The starting design was a 67-residue minibinder that laid two helices and their connecting loop across strands and loops of its target, the glycyl-tRNA synthetase alpha subunit from Pseudomonadota.

Target sequence: MDKQYWVVGAMWGGSDDALKDFIVRQYWYCWDINEAAESDSNVGNSIATQRERFSQIRSGDRIAVKRMLGRGSADMEVRALGVVRDVDFEEWRVYVNWLTDAQFARKVPLHGCTASIHGPFDSNDAWVQNVFCI

Starting design: MPPLSDELSEEEKLSELKDIVEFAKSPNPEVRDSTIKIVKRAVEEKFKSEELRKKAEELLKEYGIIN

Folding the sequences together gives this model.
């Protein structure tokens, strides 16, 4: 069974405190997916797509956390790499064995990854190999 | 009968170990070294069945992590 590859965002204003919390507590969470469901905001225009992608994440999949480098940048920063342990589909939370610490940062091409969840990808793509250091 | 017996949990840990250990061959030294540390600790601390632990140790030997 081929494992899938996911690139996910840090959507709460770019704080390194959230990334440190993910690493220490072995998870990933995106406020936009869950918080938008509880509000009447226009953010919901992409929510169904993001939730569909979330529903496909499985144990053993690979996950990379990205940080946007600003409007118009051709690159993004990979801030964490991990292997999915389990997924809470009710709370929109992913439990992760993180392979990197909070100081990890690598610049890679953006590849259109401007939303909260991108994937699934497979390992045959050179961009994926670059992002996941495989 | 609980679905989360200790024996089933160890088999899931072996599957998880197989997924993680591939990063021990990463071209990025930070990812490689951290992965090696993680998998060595996991085998030492989390595998109680002798049969499954031997399989885990054989996997680490295959990747050059031990011996």
């Amino acid at each position: 069974m081929d494992k899938q590859y996911w690139v996910v965002g840090a959507m709460w204003g770019g704080s390194d405190d959230a990334l440190k919390d993910f690493i220490v507590r072995q998870y990933w969470y995106c406020w936009d997916i869950n918080e938008a469901a509880e509000s009447d905001s226009n953010v919901g225009n992409s929510i169904a797509t993001q939730r569909e992608r979330f529903s496909q994440i499985r144990s053993g999949d690979r996950i990379a956390v990205k940080r946007m480098l600003g409007r118009g940048s051709a690159d993004m920063e990979v801030r964490a790499l991990g292997v999915v342990r389990d997924v809470d589909f009710e709370e929109w939370r992913v439990y992760v064995n993180w392979l990197t610490d909070a100081q990890f940062a690598r610049k890679v091409p953006l590849h259109g990854c401007t939303a909260s969840i991108h994937g699934p990808f497979d390992s045959n793509d050179a961009w994926v190999q670059n992002v996941f250091c495989i | 009968m609980p679905p989360l017996s200790d024996e089933l949990s160890e088999e899931e840990k072996l599957s998880e170990l197989k997924d993680i250990v591939e990063f021990a061959k990463s071209p990025n030294p930070e990812v490689r070294d951290s992965t090696i540390k993680i998998v060595k600790r996991a085998v030492e601390e989390k595998f109680k069945s002798e049969e499954l632990r031997k399989k885990a140790e054989e996997l680490l030997k295959e990747y050059g992590i031990i011996n």

In the binder's first helix, Ile20 and Phe23 rested on a largely nonpolar patch around the target's Val83, flanked by acidic binder side chains. The second helix covered the target's Leu99 and Phe104. Every structure and binding outcome described here was computed, and none was measured.

## Design 1: Pro3 to Leu

Pro3, in the binder's N-terminal loop, had no lasting contact with the target. Leucine there was predicted to weaken binding greatly. No reliable pose emerged, and the contacts did not explain why, although proline may have usefully restrained the loop.

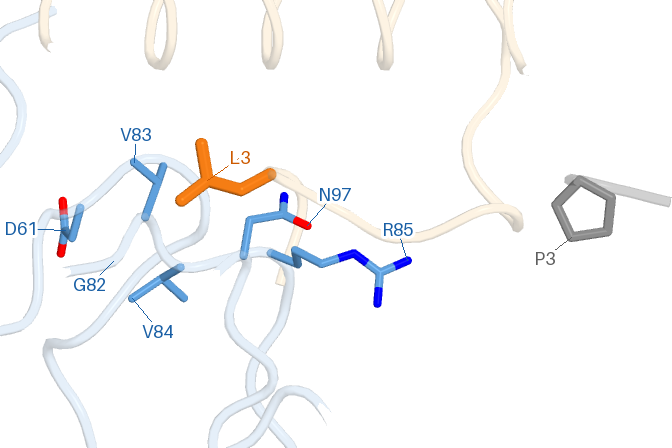
Pro3 to Leu, overlaid on the earlier pose near the target's Val83, Arg85 and Asn97, with the old side chain gray, the new one orange and target residues blue. Here and below, any dashes link polar atoms that lie close in one sampled model; some don't hold up in repeat predictions, and the text doesn't count them.

## Design 2: Phe23 to Ile

The binder's Phe23 lay against the target's Arg62, Val83, Leu99 and Ile134. With isoleucine, predicted binding fell sharply, and the binder could not be placed with confidence. A smaller, branched side chain probably could not span the surface that the ring had covered.

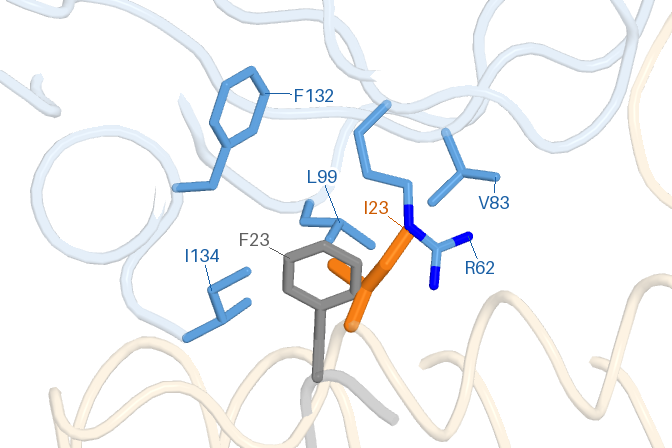
Phe23 to Ile, overlaid on the earlier pose among the target's Arg62, Val83, Leu99 and Ile134.

## Design 3: Met1 to Ser and Pro3 to Leu

Neither binder residue touched the target consistently. The pair of edits was predicted to weaken binding severely and left the pose uncertain. Leu3 had done as much alone, so Ser1 evidently offered no rescue.

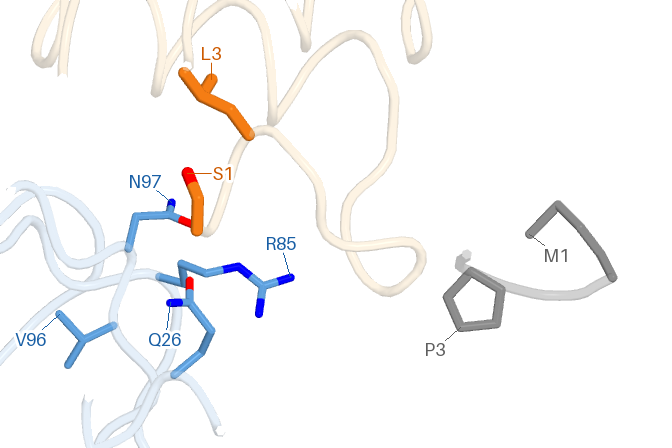
Met1 to Ser and Pro3 to Leu, overlaid on the earlier pose near the target's Gln26, Arg85 and Asn97.

## Design 4: Leu8 to Asp and Glu16 to Gln

The binder's Leu8, in the N-terminal loop, had no regular partner, while Glu16 in the first helix hydrogen-bonded to the target's Asn97. Together the edits were predicted to strengthen binding, and this design became the running best.

Gln16 kept the hydrogen bond and also leaned on the target's Arg85, which Asp8 just reached. An acid near that arginine plausibly helped, but neither edit could be credited separately.

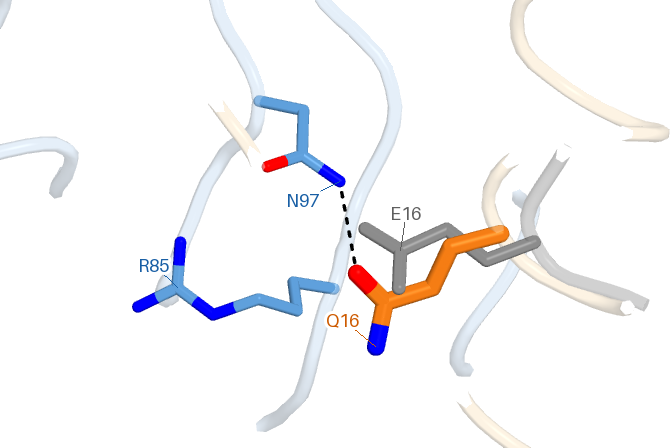
Glu16 to Gln, beside the target's Arg85 and Asn97.

## Design 5: Glu30 to Lys

Glu30, in the binder's second helix, rested on the target's Phe104, close to the like charge of its Asp101. Lysine was predicted to weaken binding greatly and gave no dependable pose. Reversing the charge might have been expected to relieve repulsion, so that pairing alone did not explain the result.

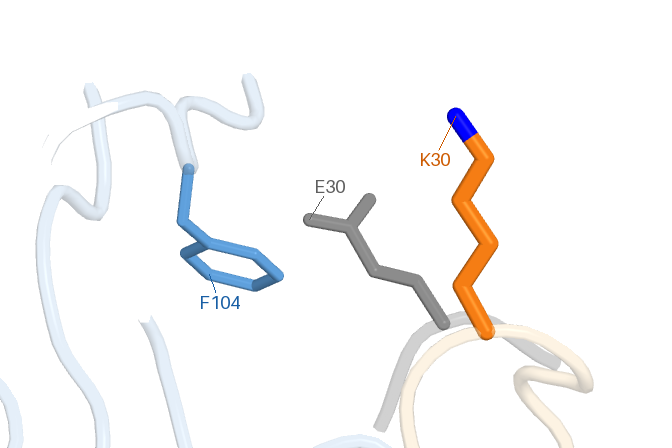
Glu30 to Lys, overlaid on the earlier pose beside the target's Phe104.

## Design 6: Asp8 to Asn and Asp19 to Ser

The binder's Asp8 grazed the target's Arg85. Asp19, in the first helix, made a salt bridge to the target's Lys3, touched its Gly60 and shared a backbone hydrogen bond with its Arg62. Predicted binding became much weaker, with no trustworthy pose. Removing two negative charges near basic target residues was a likely cause, though their shares were unknown.

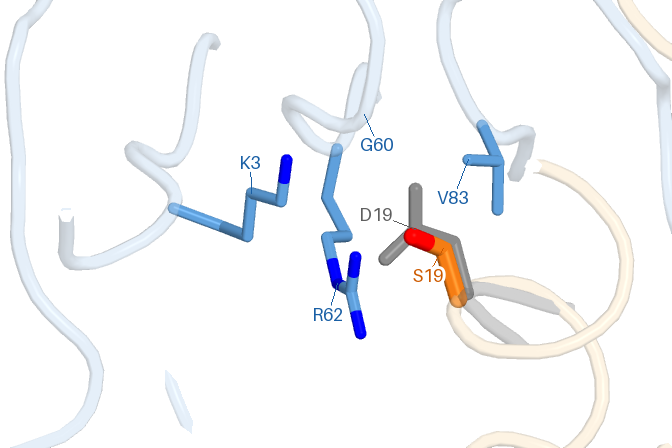
Asp19 to Ser, overlaid on the earlier pose near the target's Lys3, Gly60 and Arg62.

## Design 7: Pro2 to Leu

The binder's Pro2 shared a backbone hydrogen bond with the target's Gln26. This edit was predicted to strengthen binding, and Leu2 joined Asp8 and Gln16 in the running best.

Leucine itself only brushed the target's Val24 and Gln26, but the binder's Met1 now settled against the target's Leu99, Thr100 and Asp101. Releasing proline's backbone constraint may have let the terminus reach that surface.

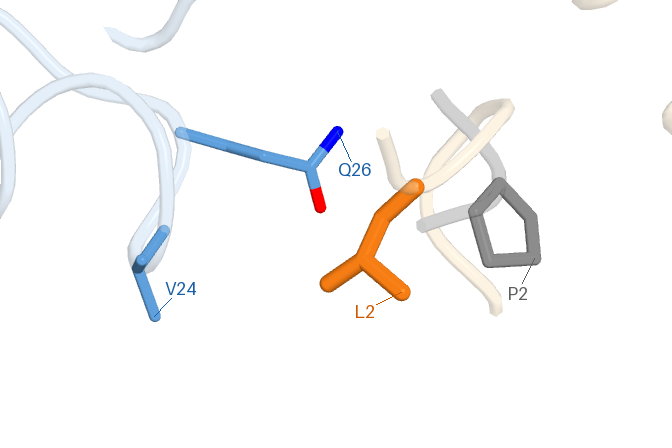
Pro2 to Leu, beside the target's Val24 and Gln26.

## Design 8: Ile38 to Val

Ile38, in the binder's second helix, pressed against the target's Leu99. Shortening it by one carbon was predicted to weaken binding markedly. Valine made no persistent contact, suggesting that isoleucine's extra reach mattered.

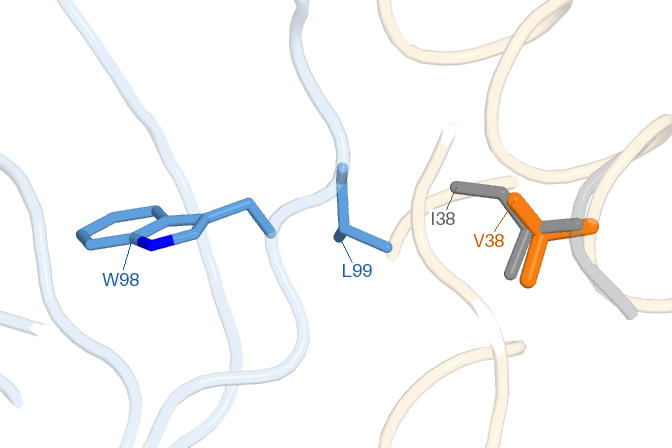
Ile38 to Val, near the target's Trp98 and Leu99.

## Design 9: Gln16 to Glu and Phe23 to Leu

The binder's Gln16 engaged the target's Arg85 and Asn97, while Phe23 covered the patch around the target's Val83. A large loss of binding was predicted, and the pose was unresolved. Because the starting design had docked with Glu16, losing the ring was the likelier cause, although this design did not isolate it.

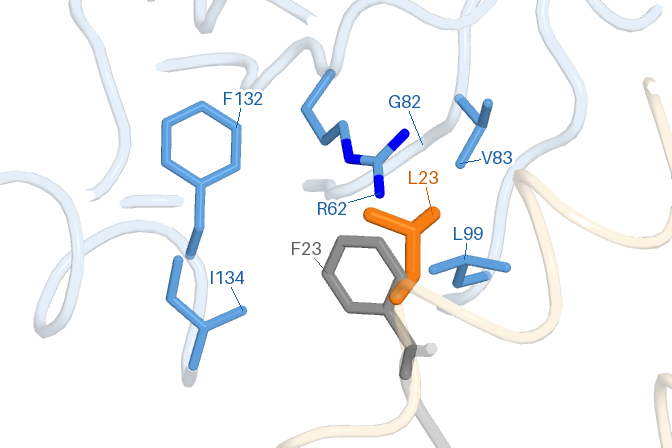
Phe23 to Leu, overlaid on the earlier pose among the target's Arg62, Val83, Leu99 and Ile134.

## Design 10: Ser34 to Gly

Ser34, in the binder's second helix, hydrogen-bonded to the backbone of the target's Leu99. Glycine left predicted binding about unchanged and was not carried forward.

Gly34 only skimmed that leucine. Elsewhere, the binder's Leu4 gained a backbone hydrogen bond with the target's Gln26, while the target's Asp101 lost both its contact with Met1 and its closeness to Glu30. These gains and losses may have cancelled.

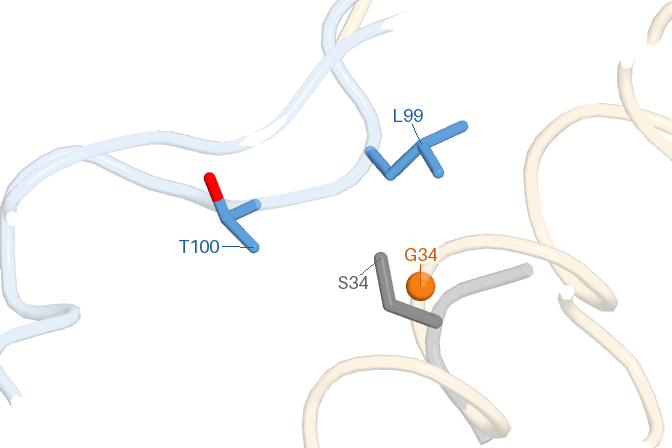
Ser34 to Gly, beside the target's Leu99 and Thr100.

## Design 11: Phe23 to Tyr

This edit added a hydroxyl to the binder ring lying among the target's Arg62, Val83, Leu99 and Ile134. It was predicted to weaken binding greatly. In a shifted pose, Tyr23 met the target's Arg85 and hydrogen-bonded to its Asp86, and the binder's Met1 lost its contacts. The original site probably could not accommodate the polar tip.

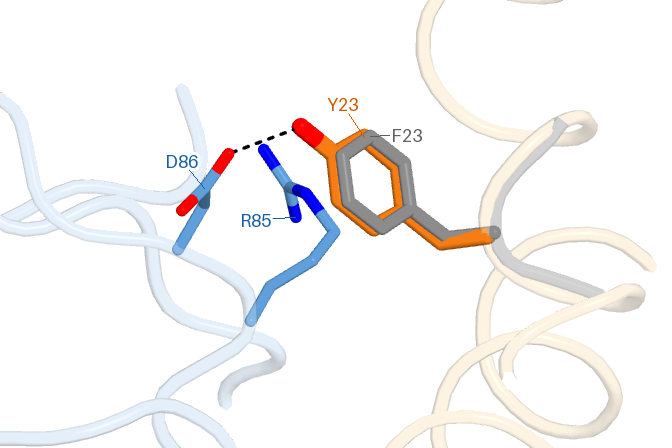
Phe23 to Tyr near the target's Arg85 and Asp86, with the old binder overlaid on the new pose.

## Design 12: Ile20 to Gln

The binder's Ile20 sat against the target's Val83 and Asn97. Binding was predicted to be far weaker with glutamine, and no convincing pose was found. A flexible amide was presumably a poor cover for the nonpolar valine.

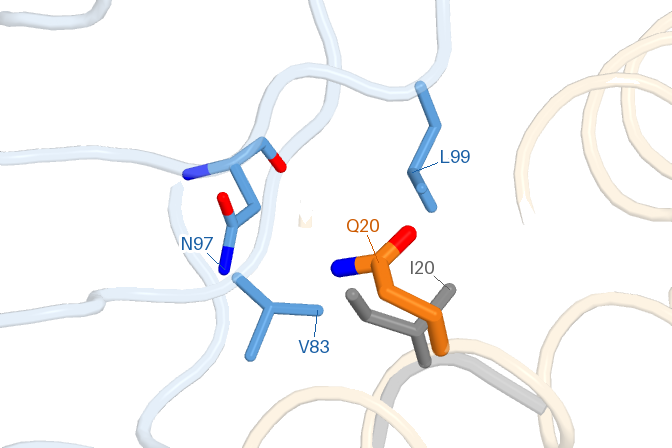
Ile20 to Gln, overlaid on the earlier pose near the target's Val83, Asn97 and Leu99.

## Design 13: Ser5 to Glu

Ser5, in the binder's N-terminal loop, touched the target's Arg85. Glutamate was predicted to weaken binding. It still lay against the arginine, but the salt bridge that the binder's Asp8 made there in the running best disappeared. The added acid may have displaced a better-positioned one.

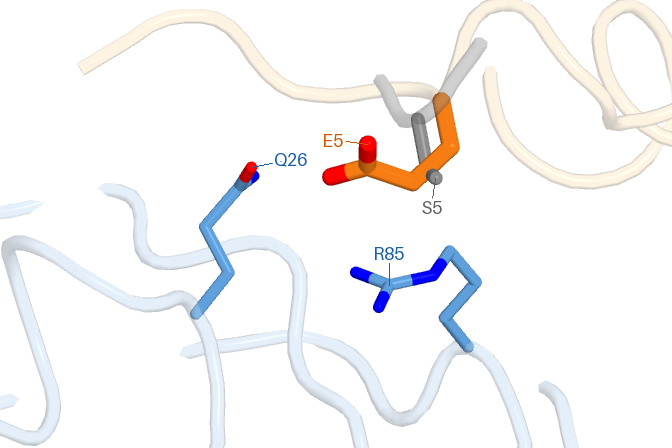
Ser5 to Glu, near the target's Gln26 and Arg85.

## Design 14: Leu4 to Tyr and Asp8 to Glu

The binder's Leu4 lightly touched the target's Gln26 and Asn97, and Asp8 paired with the target's Arg85. Predicted binding weakened.

Glu8 retained the salt bridge, and the target's Asn97 gained a backbone hydrogen bond with Tyr4 and a contact with Pro3. However, the binder's Met1 left the target's Leu99 and Asp101, and Ser5 left the arginine. The rearranged loop apparently gave up more than it gained.

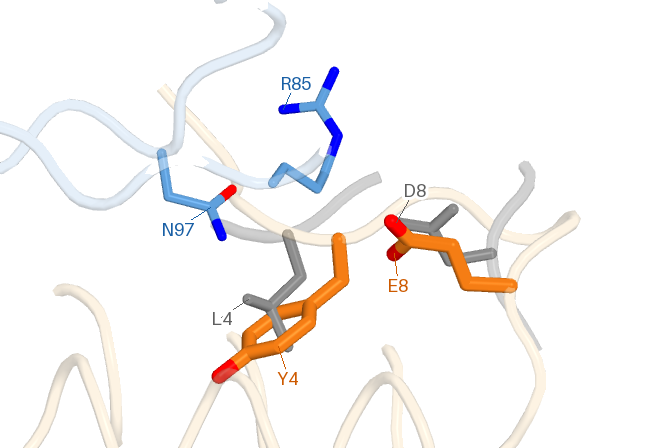
Leu4 to Tyr and Asp8 to Glu, near the target's Arg85 and Asn97.

## Design 15: Glu30 to Arg

The binder's Glu30 still lay on the target's Phe104, near its Asp101. Arginine was predicted to weaken binding drastically, leaving no reliable pose. As with lysine, a nearby target acid was apparently not enough to make a positive charge useful.

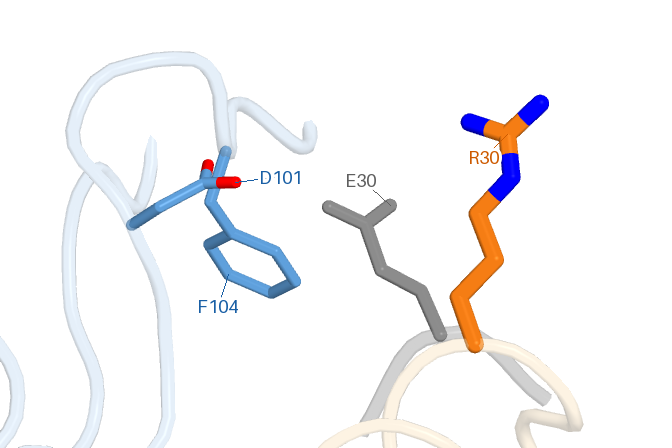
Glu30 to Arg, overlaid on the earlier pose near the target's Asp101 and Phe104.

## Design 16: Thr35 to Ser

Thr35, in the binder's second helix, made only glancing contact with the target's Leu99. Removing its methyl group brought a steep drop in predicted binding and an uncertain pose. So slight a contact did not explain this, though the methyl may have supported the binder's own fold.

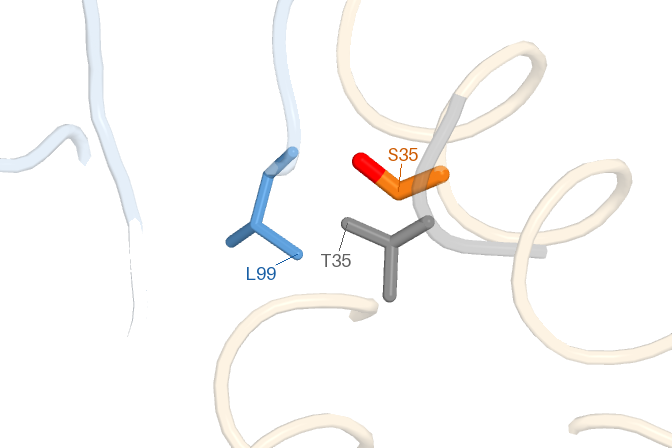
Thr35 to Ser, overlaid on the earlier pose beside the target's Leu99.

## Design 17: Asp8 to Glu

The binder's Asp8, salt-bridged to the target's Arg85, was now lengthened on its own. The edit was predicted to weaken binding, even though the bridge survived. The shorter acid probably suited the spacing better, which could also have contributed to the outcome of design 14.

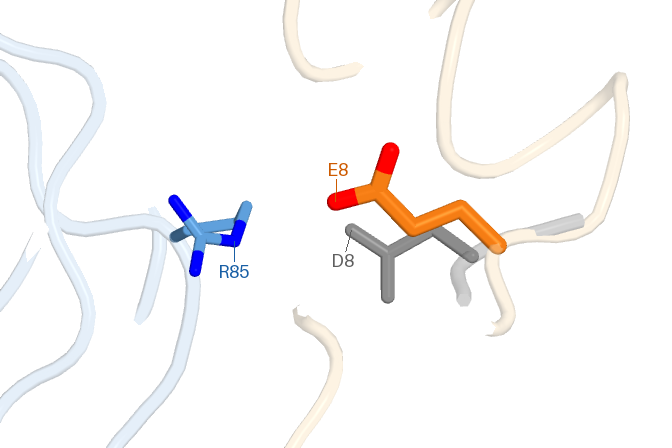
Asp8 to Glu, beside the target's Arg85.

## Design 18: Glu30 to Ile

A nonpolar side chain replaced the binder's Glu30 beside the target's Phe104 and Asp101. Predicted binding weakened greatly, and the binder had no well-defined placement. All three replacements here removed a negative charge, so that charge may have mattered in a way the contacts did not reveal.

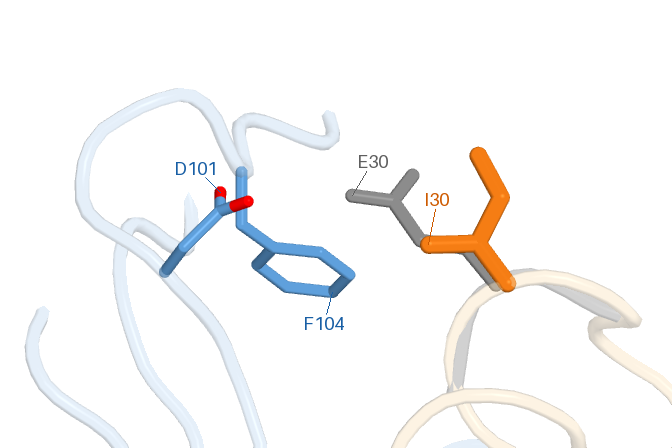
Glu30 to Ile, overlaid on the earlier pose near the target's Asp101 and Phe104.

## The final design and what the target wants

Design 7 was the best overall, carrying Pro2 to Leu, Leu8 to Asp and Glu16 to Gln. It was predicted to bind far more strongly than the starting design, through a confidently modelled interface.

Final design: MLPLSDEDSEEEKLSQLKDIVEFAKSPNPEVRDSTIKIVKRAVEEKFKSEELRKKAEELLKEYGIIN

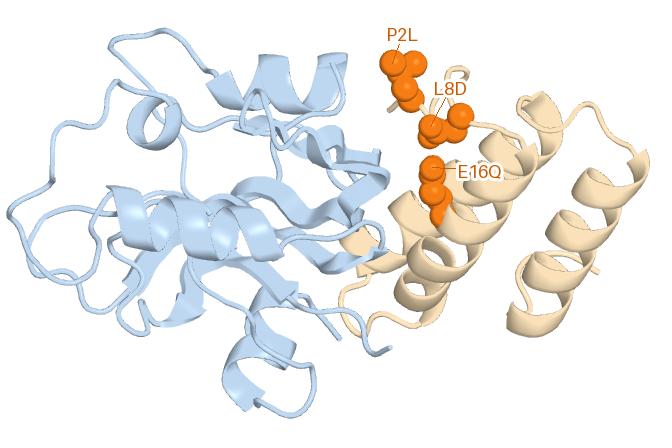
The final complex, with the target pale blue, the binder pale orange and side chains that differ from the start shown as orange spheres.

The predictions favored a closely fitted nonpolar center, with the binder's Phe23 among the target's Arg62, Val83, Leu99 and Ile134, Ile20 on the target's Val83, and Ile38 reaching the target's Leu99. The binder's Ser26, Pro27, Asn28 and Val31 gathered around the target's Cys133 but were never varied.

Around that center, the favored binder offered short acids to arginines, with Asp8 meeting the target's Arg85 and Asp19 now bridging to the target's Arg62. It also placed Gln16 at the target's Asn97 and carried leucine at position 2, with Met1 lying on the target. Ser34 tolerated glycine.

The predictions argued against aliphatic or hydroxyl-bearing replacements for the binder's Phe23, a polar residue at 20, shorter side chains at 35 or 38, and glutamate at 5 or 8. They also favored keeping Pro3 and Glu30, whose value was not evident from their contacts.